# A nanobody interface with an Accumulibacter macro domain

The target was a macro domain-containing protein from an unclassified Candidatus Accumulibacter, possibly a single domain of it: MKLLLHTDYADDLSLFEEYKTALPFDSEAEKCSALDVLLSAVKDPLSRLRAPAAMSYEDRRMLLHAALNILQPGFLKETEIEALNRLLQTELAEKKIVDVNDLVRNAKRAGSTLVSILHGDITKLRIDSIVNAANNQMLGCFQPLHKCIDNAIHTAAGVQLRDDCDAIMRRQGFPEPTGQAKITRAYNLPSKFVLHT

The starting binder was a 112-residue nanobody: EVQLVESGGGLVQAGGSLRLSCVASGISIRRSLLAWYRQPPGNERDWVATIFRSLTDYADSVKGRFTVSRDNAKNTLYLQMNSLEPEDTATYYCWDFFRQIWGQGTLVTVSS

Folding the sequences together gives this model.
């Protein structure tokens, strides 16, 4: 077993290939239908619980969020992943995205480095990389609706982020040591990469 | 520190009624998605009923006979079981989806 470097897994995970984001849904009806399909797909993590059809969209979406927080890697089928990616892109299109180039205009120089302070949500930042405060298993926190950055990053990126982390950690064969990091594509986040440390 | 504890099981004759309770400690059930499951002897655990806010749903086999409810002030989930049949014999479990926890179960035996 050895500590993996990104060169050991980059090709397997298409790390440096541009991730082609899914198109948002064209209508509210398609969005609602996709949510119902996704809830049906995750009912095993819900312990065969049937979500009442009369639940509001917001409550059903919250239930999906909670279920996605606990899904094992590889759980969703390709068509379900596509539906989730379209849902996440639809939701992202409704958010205000901060571009790093707007921050650089007002940045302060510290030696050869430009530094900016942003008070905001890093899942809405268009930048090359963001840093995830991961645990040593790197699979997310597995706590439904937990409000931590690890959960927020995985929720916004979608399930392929956890799948990549799982593939890296399975190949490495031991927990990530303190002070080490792994890089992945960011999928549905506006950043290009996530650094997990 | 977070627990669900079922009670109210026992022996009852067919046609009878029982009320099961599930008391939560260490958490509030106020906005939880809660369910009852049952495991008949020698079988897998089956879904019985769900409650979320005011919405409820039931397995076809228990519709019209069982009623799920909760008392937020007592932090307790209930299952009222009426017109009991021998096939209702099982260990009954409560479950909180958001906390991913089960109770220990309470045995219900329905004699003919």

The site comprised a target loop from P45 to M55, helical residues between E58 and I70, and a second loop at Q143 to L145. All structures and binding outcomes here came from computation, and none was measured.

Numbering runs sequentially along each chain, without an antibody scheme. Each step mutated the binder and was compared with the baseline, the best design so far. The starting nanobody could not be placed on the target with confidence.

## CDR2 and the CDR3 aromatics

Step 1 changed F to W at position 52 and D to E at position 57, and the predicted call was far better. A pose emerged in which binder W52 lay against target M55 and D59, hydrogen bonding to the latter, while binder E57 met target R50 and P52. Tryptophan's larger ring and NH donor, or glutamate's longer reach, could have been responsible. Both were carried forward.

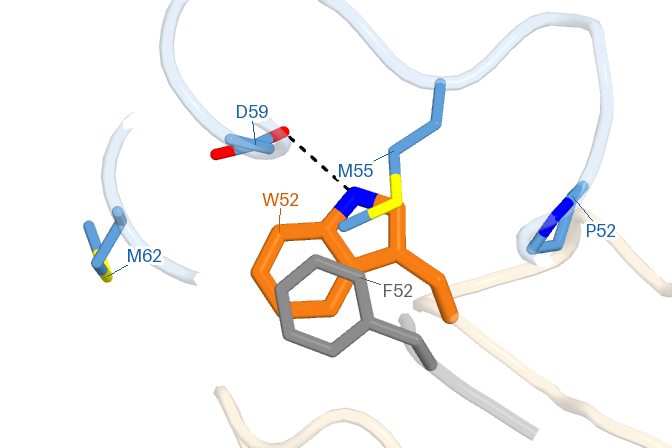
F to W at position 52 near target P52, M55, D59 and M62, with the old side chain gray, the new one orange and target residues blue. Here and below, any dashes link polar atoms that lie close in one sampled model; the description keeps to bonds found in a majority of the models.

In step 2, W to F at position 52 with R to M at position 53 lowered predicted binding sharply. No reliable pose remained. Binder R53 had made no steady contact, so losing the tryptophan's packing and its bond to target D59 was the likelier cause.

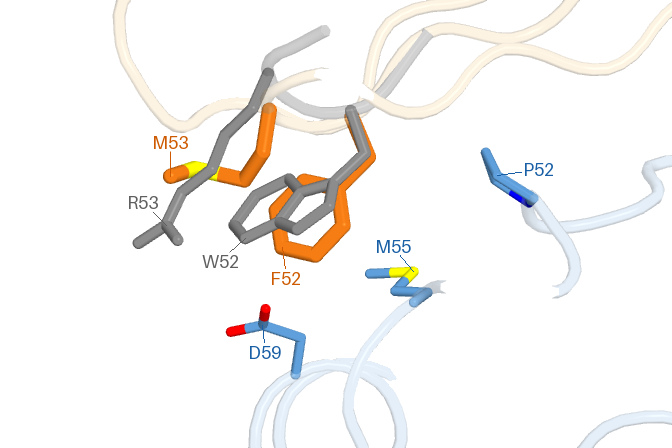
W to F at 52 and R to M at 53, overlaid on the earlier pose, near target P52, M55 and D59.

Step 3 combined E to S at position 57, Y to H at position 58 and W to F at position 95. Against the baseline, it was predicted to be far worse. Binder E57 and Y58 had engaged target R50, and binder W95 had rested on target P45 and L49. With all three side chains smaller, the pose became uncertain.

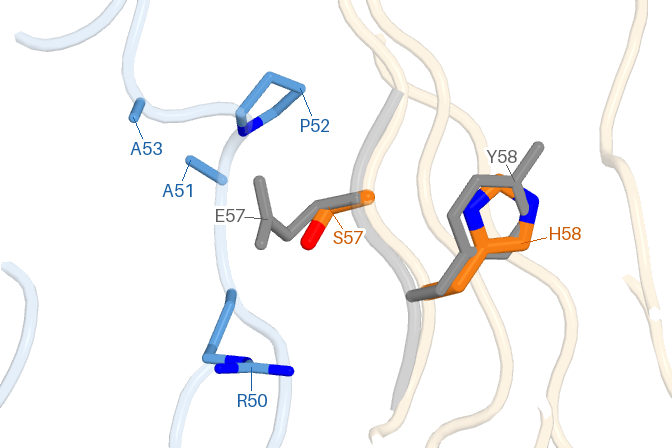
E to S at 57 and Y to H at 58, overlaid on the earlier pose, near target R50 to A53.

For step 4, E to W at position 57, W to N at position 95 and F to R at position 97, the predicted call was far worse. Again the model found no dependable pose. Binder F97 had packed against target L46, L63 and A66, a nonpolar patch probably ill suited to arginine, although either other mutation could have contributed.

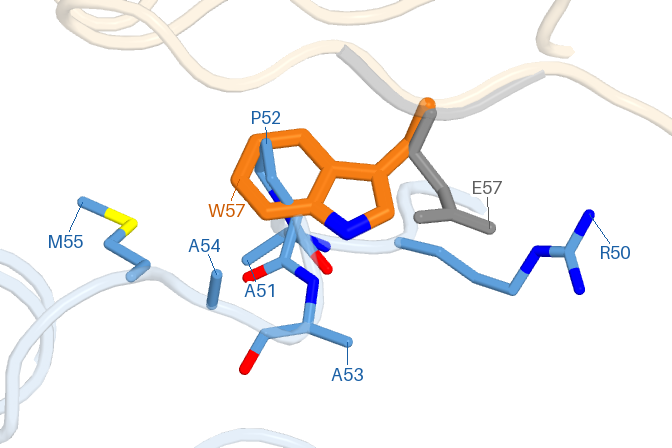
E to W at 57, overlaid on the earlier pose, near target R50 to M55.

## Contacts across the three binder loops

In step 5, R to N at position 31, L to N at position 55 and F to Y at position 97 raised predicted binding. The pose shifted. Binder N31 reached target L145, where arginine had made no steady contact, and binder N55 added a hydrogen bond to target D59. Binder Y97 left the nonpolar patch to pack on target L49 and bond to the backbone of target V42. Binder W52 now bonded to the backbone of target D59 and touched target L63. Credit could not be divided, and all three mutations entered the baseline.

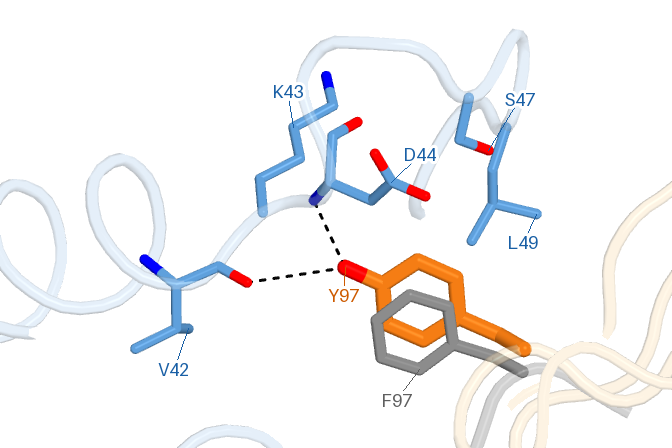
F to Y at 97, with the old binder overlaid on the new pose, near target V42, K43, D44, S47 and L49.

Step 6 made N to M at position 31, W to F at position 52 and R to L at position 99, and modelled binding fell below the baseline. Binder M31 added contact with target M62, but binder F52 lost the bond to target D59 and the contact with target L145. Binder L99 only grazed target P144, on which arginine had packed. The added nonpolar contact apparently did not cover these losses.

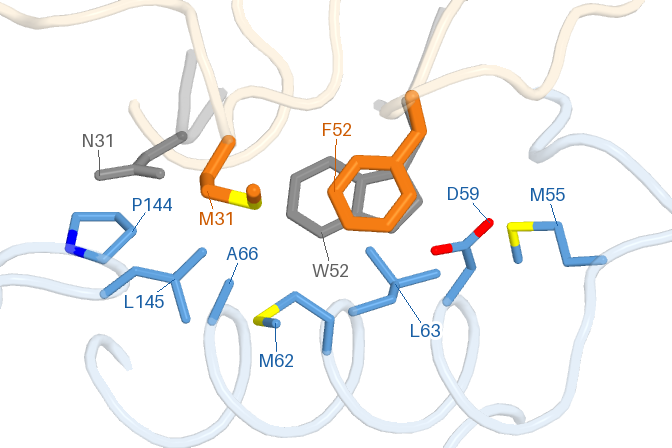
W to F at 52 and N to M at 31 near target M55, D59, M62, L63, A66, P144 and L145.

Step 7 brought R to K at position 53, S to N at position 54 and W to Y at position 95, and the predicted call was far worse. Binder R53 had formed a salt bridge with target D59 and packed on target M62, whereas lysine scarcely reached D59. The other two positions had little contact before or after, suggesting that positive charge alone could not replace arginine's broad guanidinium group.

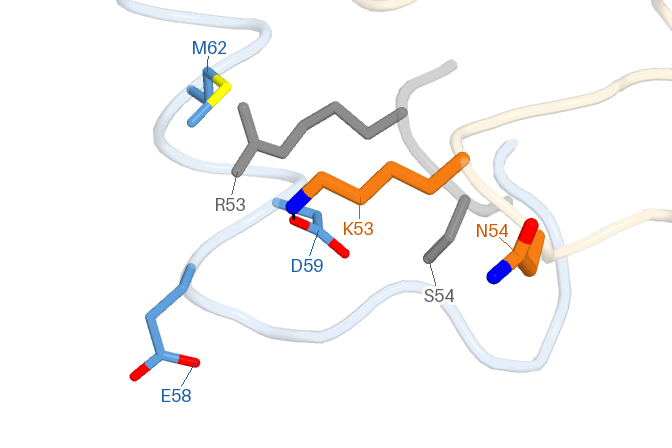
R to K at 53 and S to N at 54 near target E58, D59 and M62.

In step 8, Y to F at position 97 alone lowered predicted binding. The ring still packed on target L49 and gained target K43, but the bond to the backbone of target V42 disappeared. Since only a hydroxyl had been removed, that polar contact probably mattered in this pose.

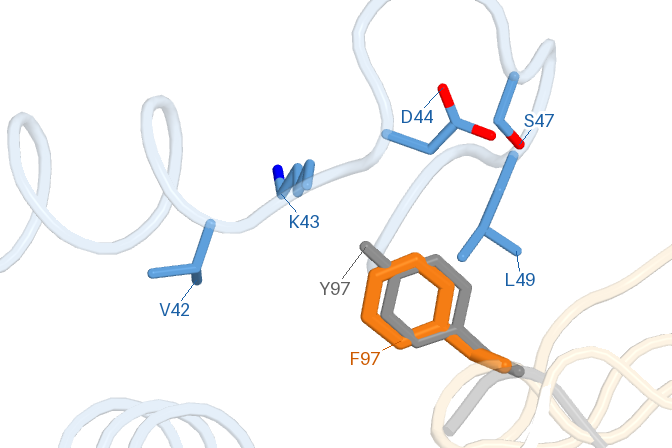
Y to F at 97 near target V42, K43, D44, S47 and L49.

## Along the target's P45 to M55 loop

Step 9 combined S to I at position 28, N to F at position 55 and Y to E at position 97. Relative to the baseline, predicted binding improved. Binder F55 gave up asparagine's hydrogen bond but lay on target L49, A54 and M55, a nonpolar surface suited to a ring. Binder E97 moved to target P45, and position 28 made no steady contact in either form. Binder W52 also gained target A66. All three mutations were retained, with their separate effects unknown.

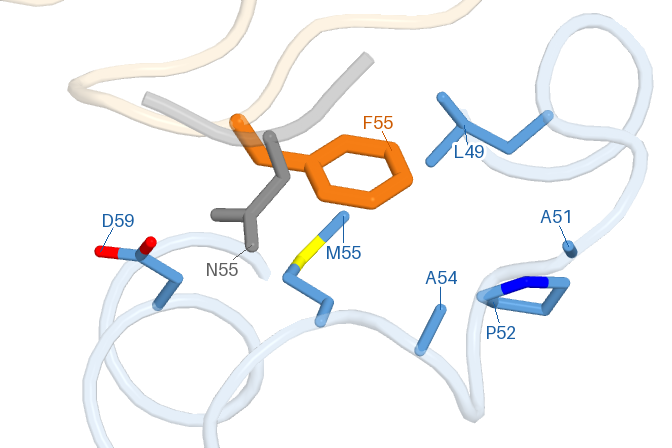
N to F at 55 near target L49, A51, P52, A54, M55 and D59.

For step 10, F to N at position 55, E to L at position 57 and E to H at position 97, the predicted call was far worse. The binder could no longer be placed reliably. Binder E57 had bonded to the backbone of target R50 and A51, which a leucine side chain cannot do. Asparagine at 55 had been tolerated earlier, so suspicion fell more on the two lost glutamates.

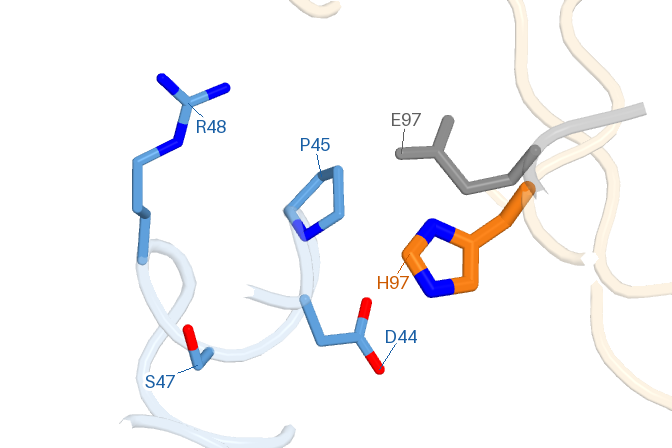
E to H at 97 near target D44, P45, S47 and R48.

In step 11, T to N at position 50, F to L at position 55 and E to Y at position 57 greatly lowered predicted binding. Binder N50 gained packing on target R50, but binder L55 exchanged the nonpolar surface for target D59. Binder Y57 touched target A51 without glutamate's backbone bonds, and binder W52 lost packing too. Together these changes suggested a looser fit for CDR2.

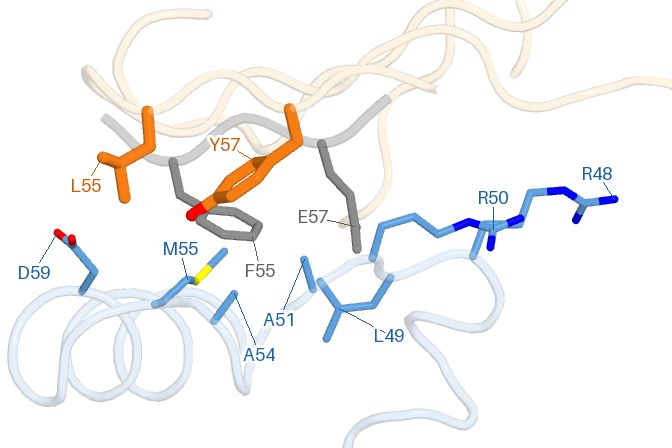
E to Y at 57 and F to L at 55 near target R48 to A51, A54, M55 and D59.

Step 12 changed only L to Y at position 33, and modelled binding surpassed the baseline. Leucine had just brushed target P45 and L63. Tyrosine packed on target L49, R50 and L63 and hydrogen bonded to the backbone of R50, so its length and polar tip seemed to let it span loop and helix. Binder R53 gained a salt bridge to target E58, while binder E57 traded its backbone bond with target R50 for a salt bridge. Y33 joined the baseline.

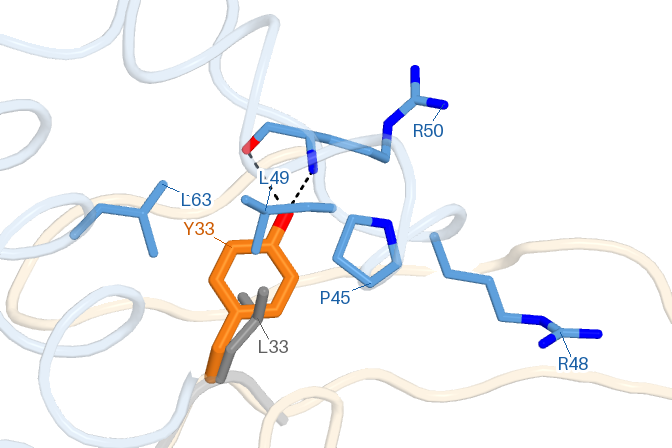
L to Y at 33 near target P45, R48, L49, R50 and L63.

## The helical face and its flanking loops

Step 13 paired W to L at position 95 with F to W at position 98, and the predicted call was far worse. Binder L95 lost tryptophan's packing on target R48. Binder W98 stayed on the helix and gained target L49 and A67, but released target L46 and P144. The salt bridge from binder E57 also vanished. Either the smaller residue or the bulkier one could have upset the fit.

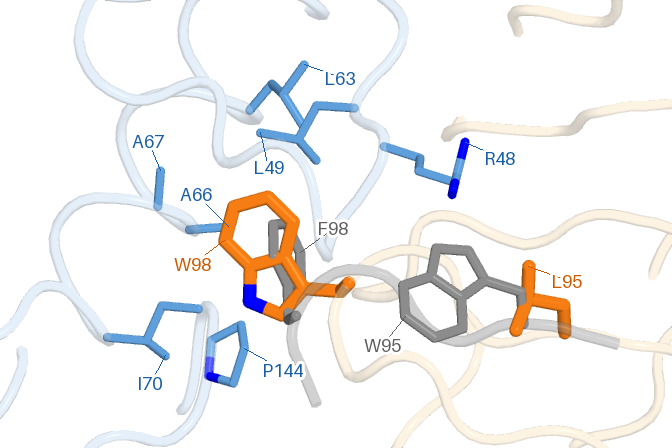
F to W at 98 and W to L at 95 near target R48, L49, L63, A66, A67, I70 and P144.

In step 14, Y to M at position 33 with R to P at position 53 lowered predicted binding steeply. No trustworthy pose survived. Methionine lacked tyrosine's hydroxyl, while proline could not form arginine's salt bridges to target E58 and D59 and may also have distorted CDR2.

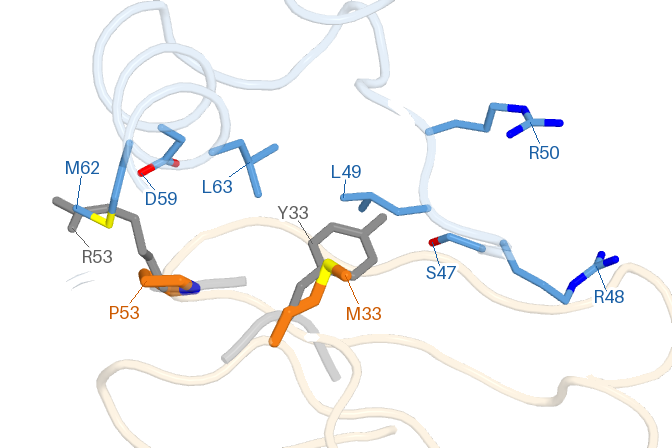
Y to M at 33 and R to P at 53 near target S47 to R50, D59, M62 and L63.

Step 15 made F to I at position 55, E to Y at position 97 and R to K at position 99. Compared with the baseline, it was predicted to be far worse. Binder E97 had by now been bonding to the backbone of target S47 and R48, and tyrosine swapped these bonds for its earlier one to target V42. Binder K99 lost arginine's bond to target Q143, and binder I55 exchanged target A54 for D59. Tyrosine's earlier advantage over phenylalanine evidently did not ensure success in this combination.

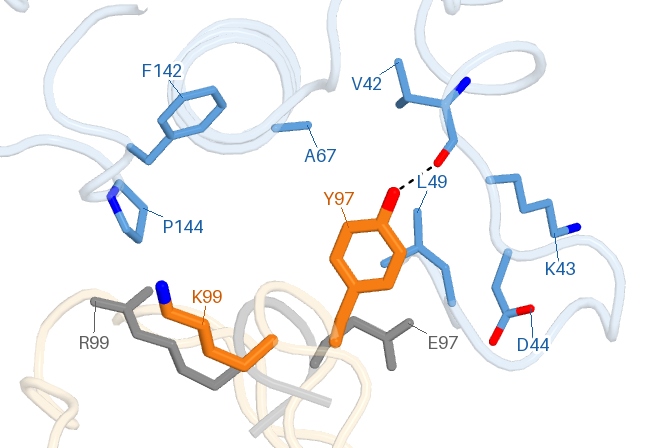
E to Y at 97 and R to K at 99 near target V42, K43, D44, L49, A67, F142 and P144.

For step 16, Y to M at position 33, S to T at position 54 and R to K at position 99, the predicted call was worse. Binder M33 kept target L49 and L63 but lost R50, and binder K99 again missed target Q143. A new bond from binder T54 to target D59 apparently did not compensate. The surviving pose suggested that proline had contributed to the collapse in step 14.

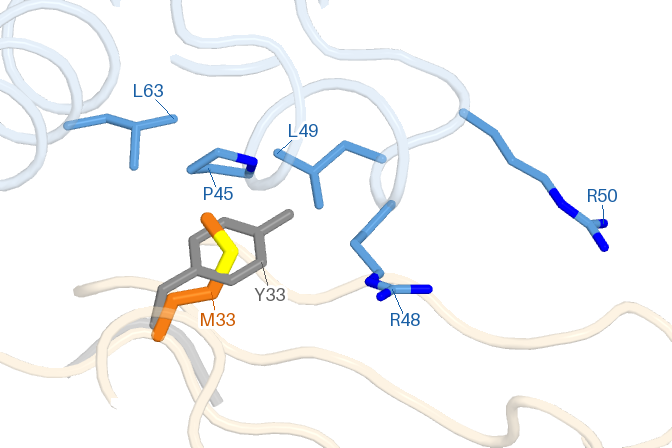
Y to M at 33 near target P45, R48, L49, R50 and L63.

In step 17, S to R at position 54 alone cut predicted binding severely. Serine had hardly touched target D59, and arginine formed a salt bridge with it. However, the pose shifted, costing binder W52 its backbone bond to target D59, binder Y33 its packing on target R50 and binder Y37 its contact with target R48. The new charge pair seemed to pull the binder away from more valuable contacts.

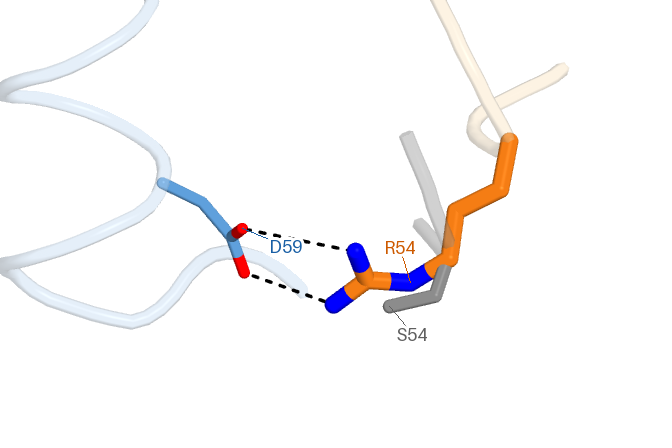
S to R at 54 near target D59.

Step 18 combined W to H at position 52, F to Y at position 55 and E to Y at position 97, and modelled binding fell far below the baseline. The pose was left unresolved. Histidine probably could not cover the surface that binder W52 had spanned, from target M55 across the helix to L145, but the nonpolar contacts of binder F55 and the backbone bonds of binder E97 were at stake too.

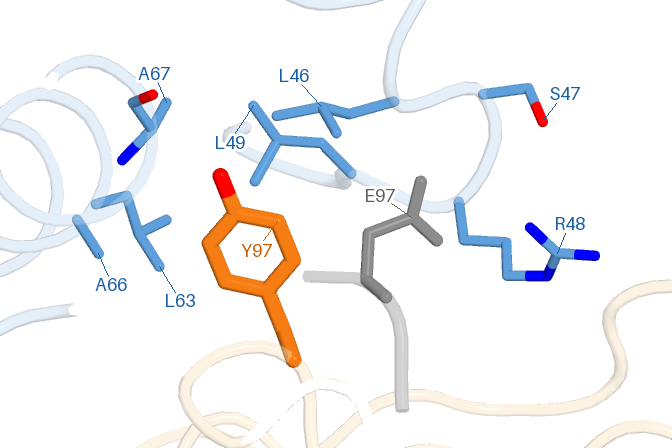
E to Y at 97 near target L46 to L49, L63, A66 and A67.

## What the target wants from a binder

The best design came from step 12, with a confidently modelled interface and predicted binding far better than at the start: EVQLVESGGGLVQAGGSLRLSCVASGIIIRNSYLAWYRQPPGNERDWVATIWRSFTEYADSVKGRFTVSRDNAKNTLYLQMNSLEPEDTATYYCWDEFRQIWGQGTLVTVSS

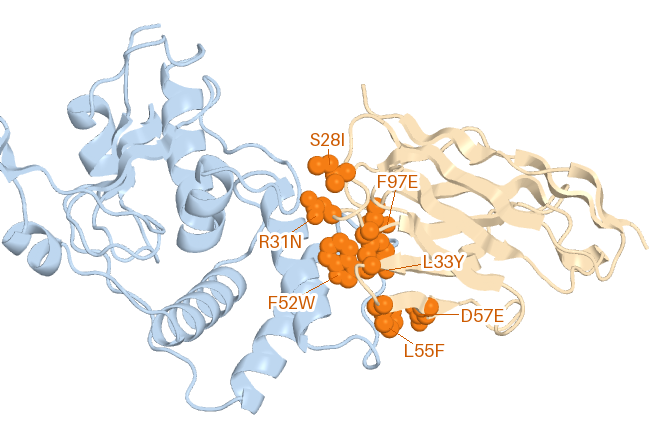
The whole final complex, with the target pale blue, the binder pale orange and side chains that differ from the start as orange spheres.

On the target's helical face, the predictions favored aromatic packing. Binder W52 covered target M62, L63 and A66 while bonding to the backbone of D59, and binder F98 covered target L63, A66 and I70. Binder R53 matched the acidic target residues E58 and D59.

Along the target's P45 to M55 loop, they favored rings combined with polar groups. Tyrosine at binder position 33, the only gain traced to a single mutation, packed on the loop and bonded to its backbone. Binder E57 paired with target R50, binder E97 bonded to the backbone of target S47 and R48, and binder F55 lay on target P52, A54 and M55. The binder's Y37, W47, W95 and W102 packed against the two target arginines, R48 and R50. At the second target loop, binder R99 met Q143 and P144, and binder N31 met L145.

The predictions argued against arginine at binder position 54, despite its salt bridge. They also disfavored smaller rings at 52, replacing E57 or W95, and lysine at 53 or 99, although those changes were only tested in combinations. Overall, they favored side chains that added contact while preserving the pose of the rest of the binder.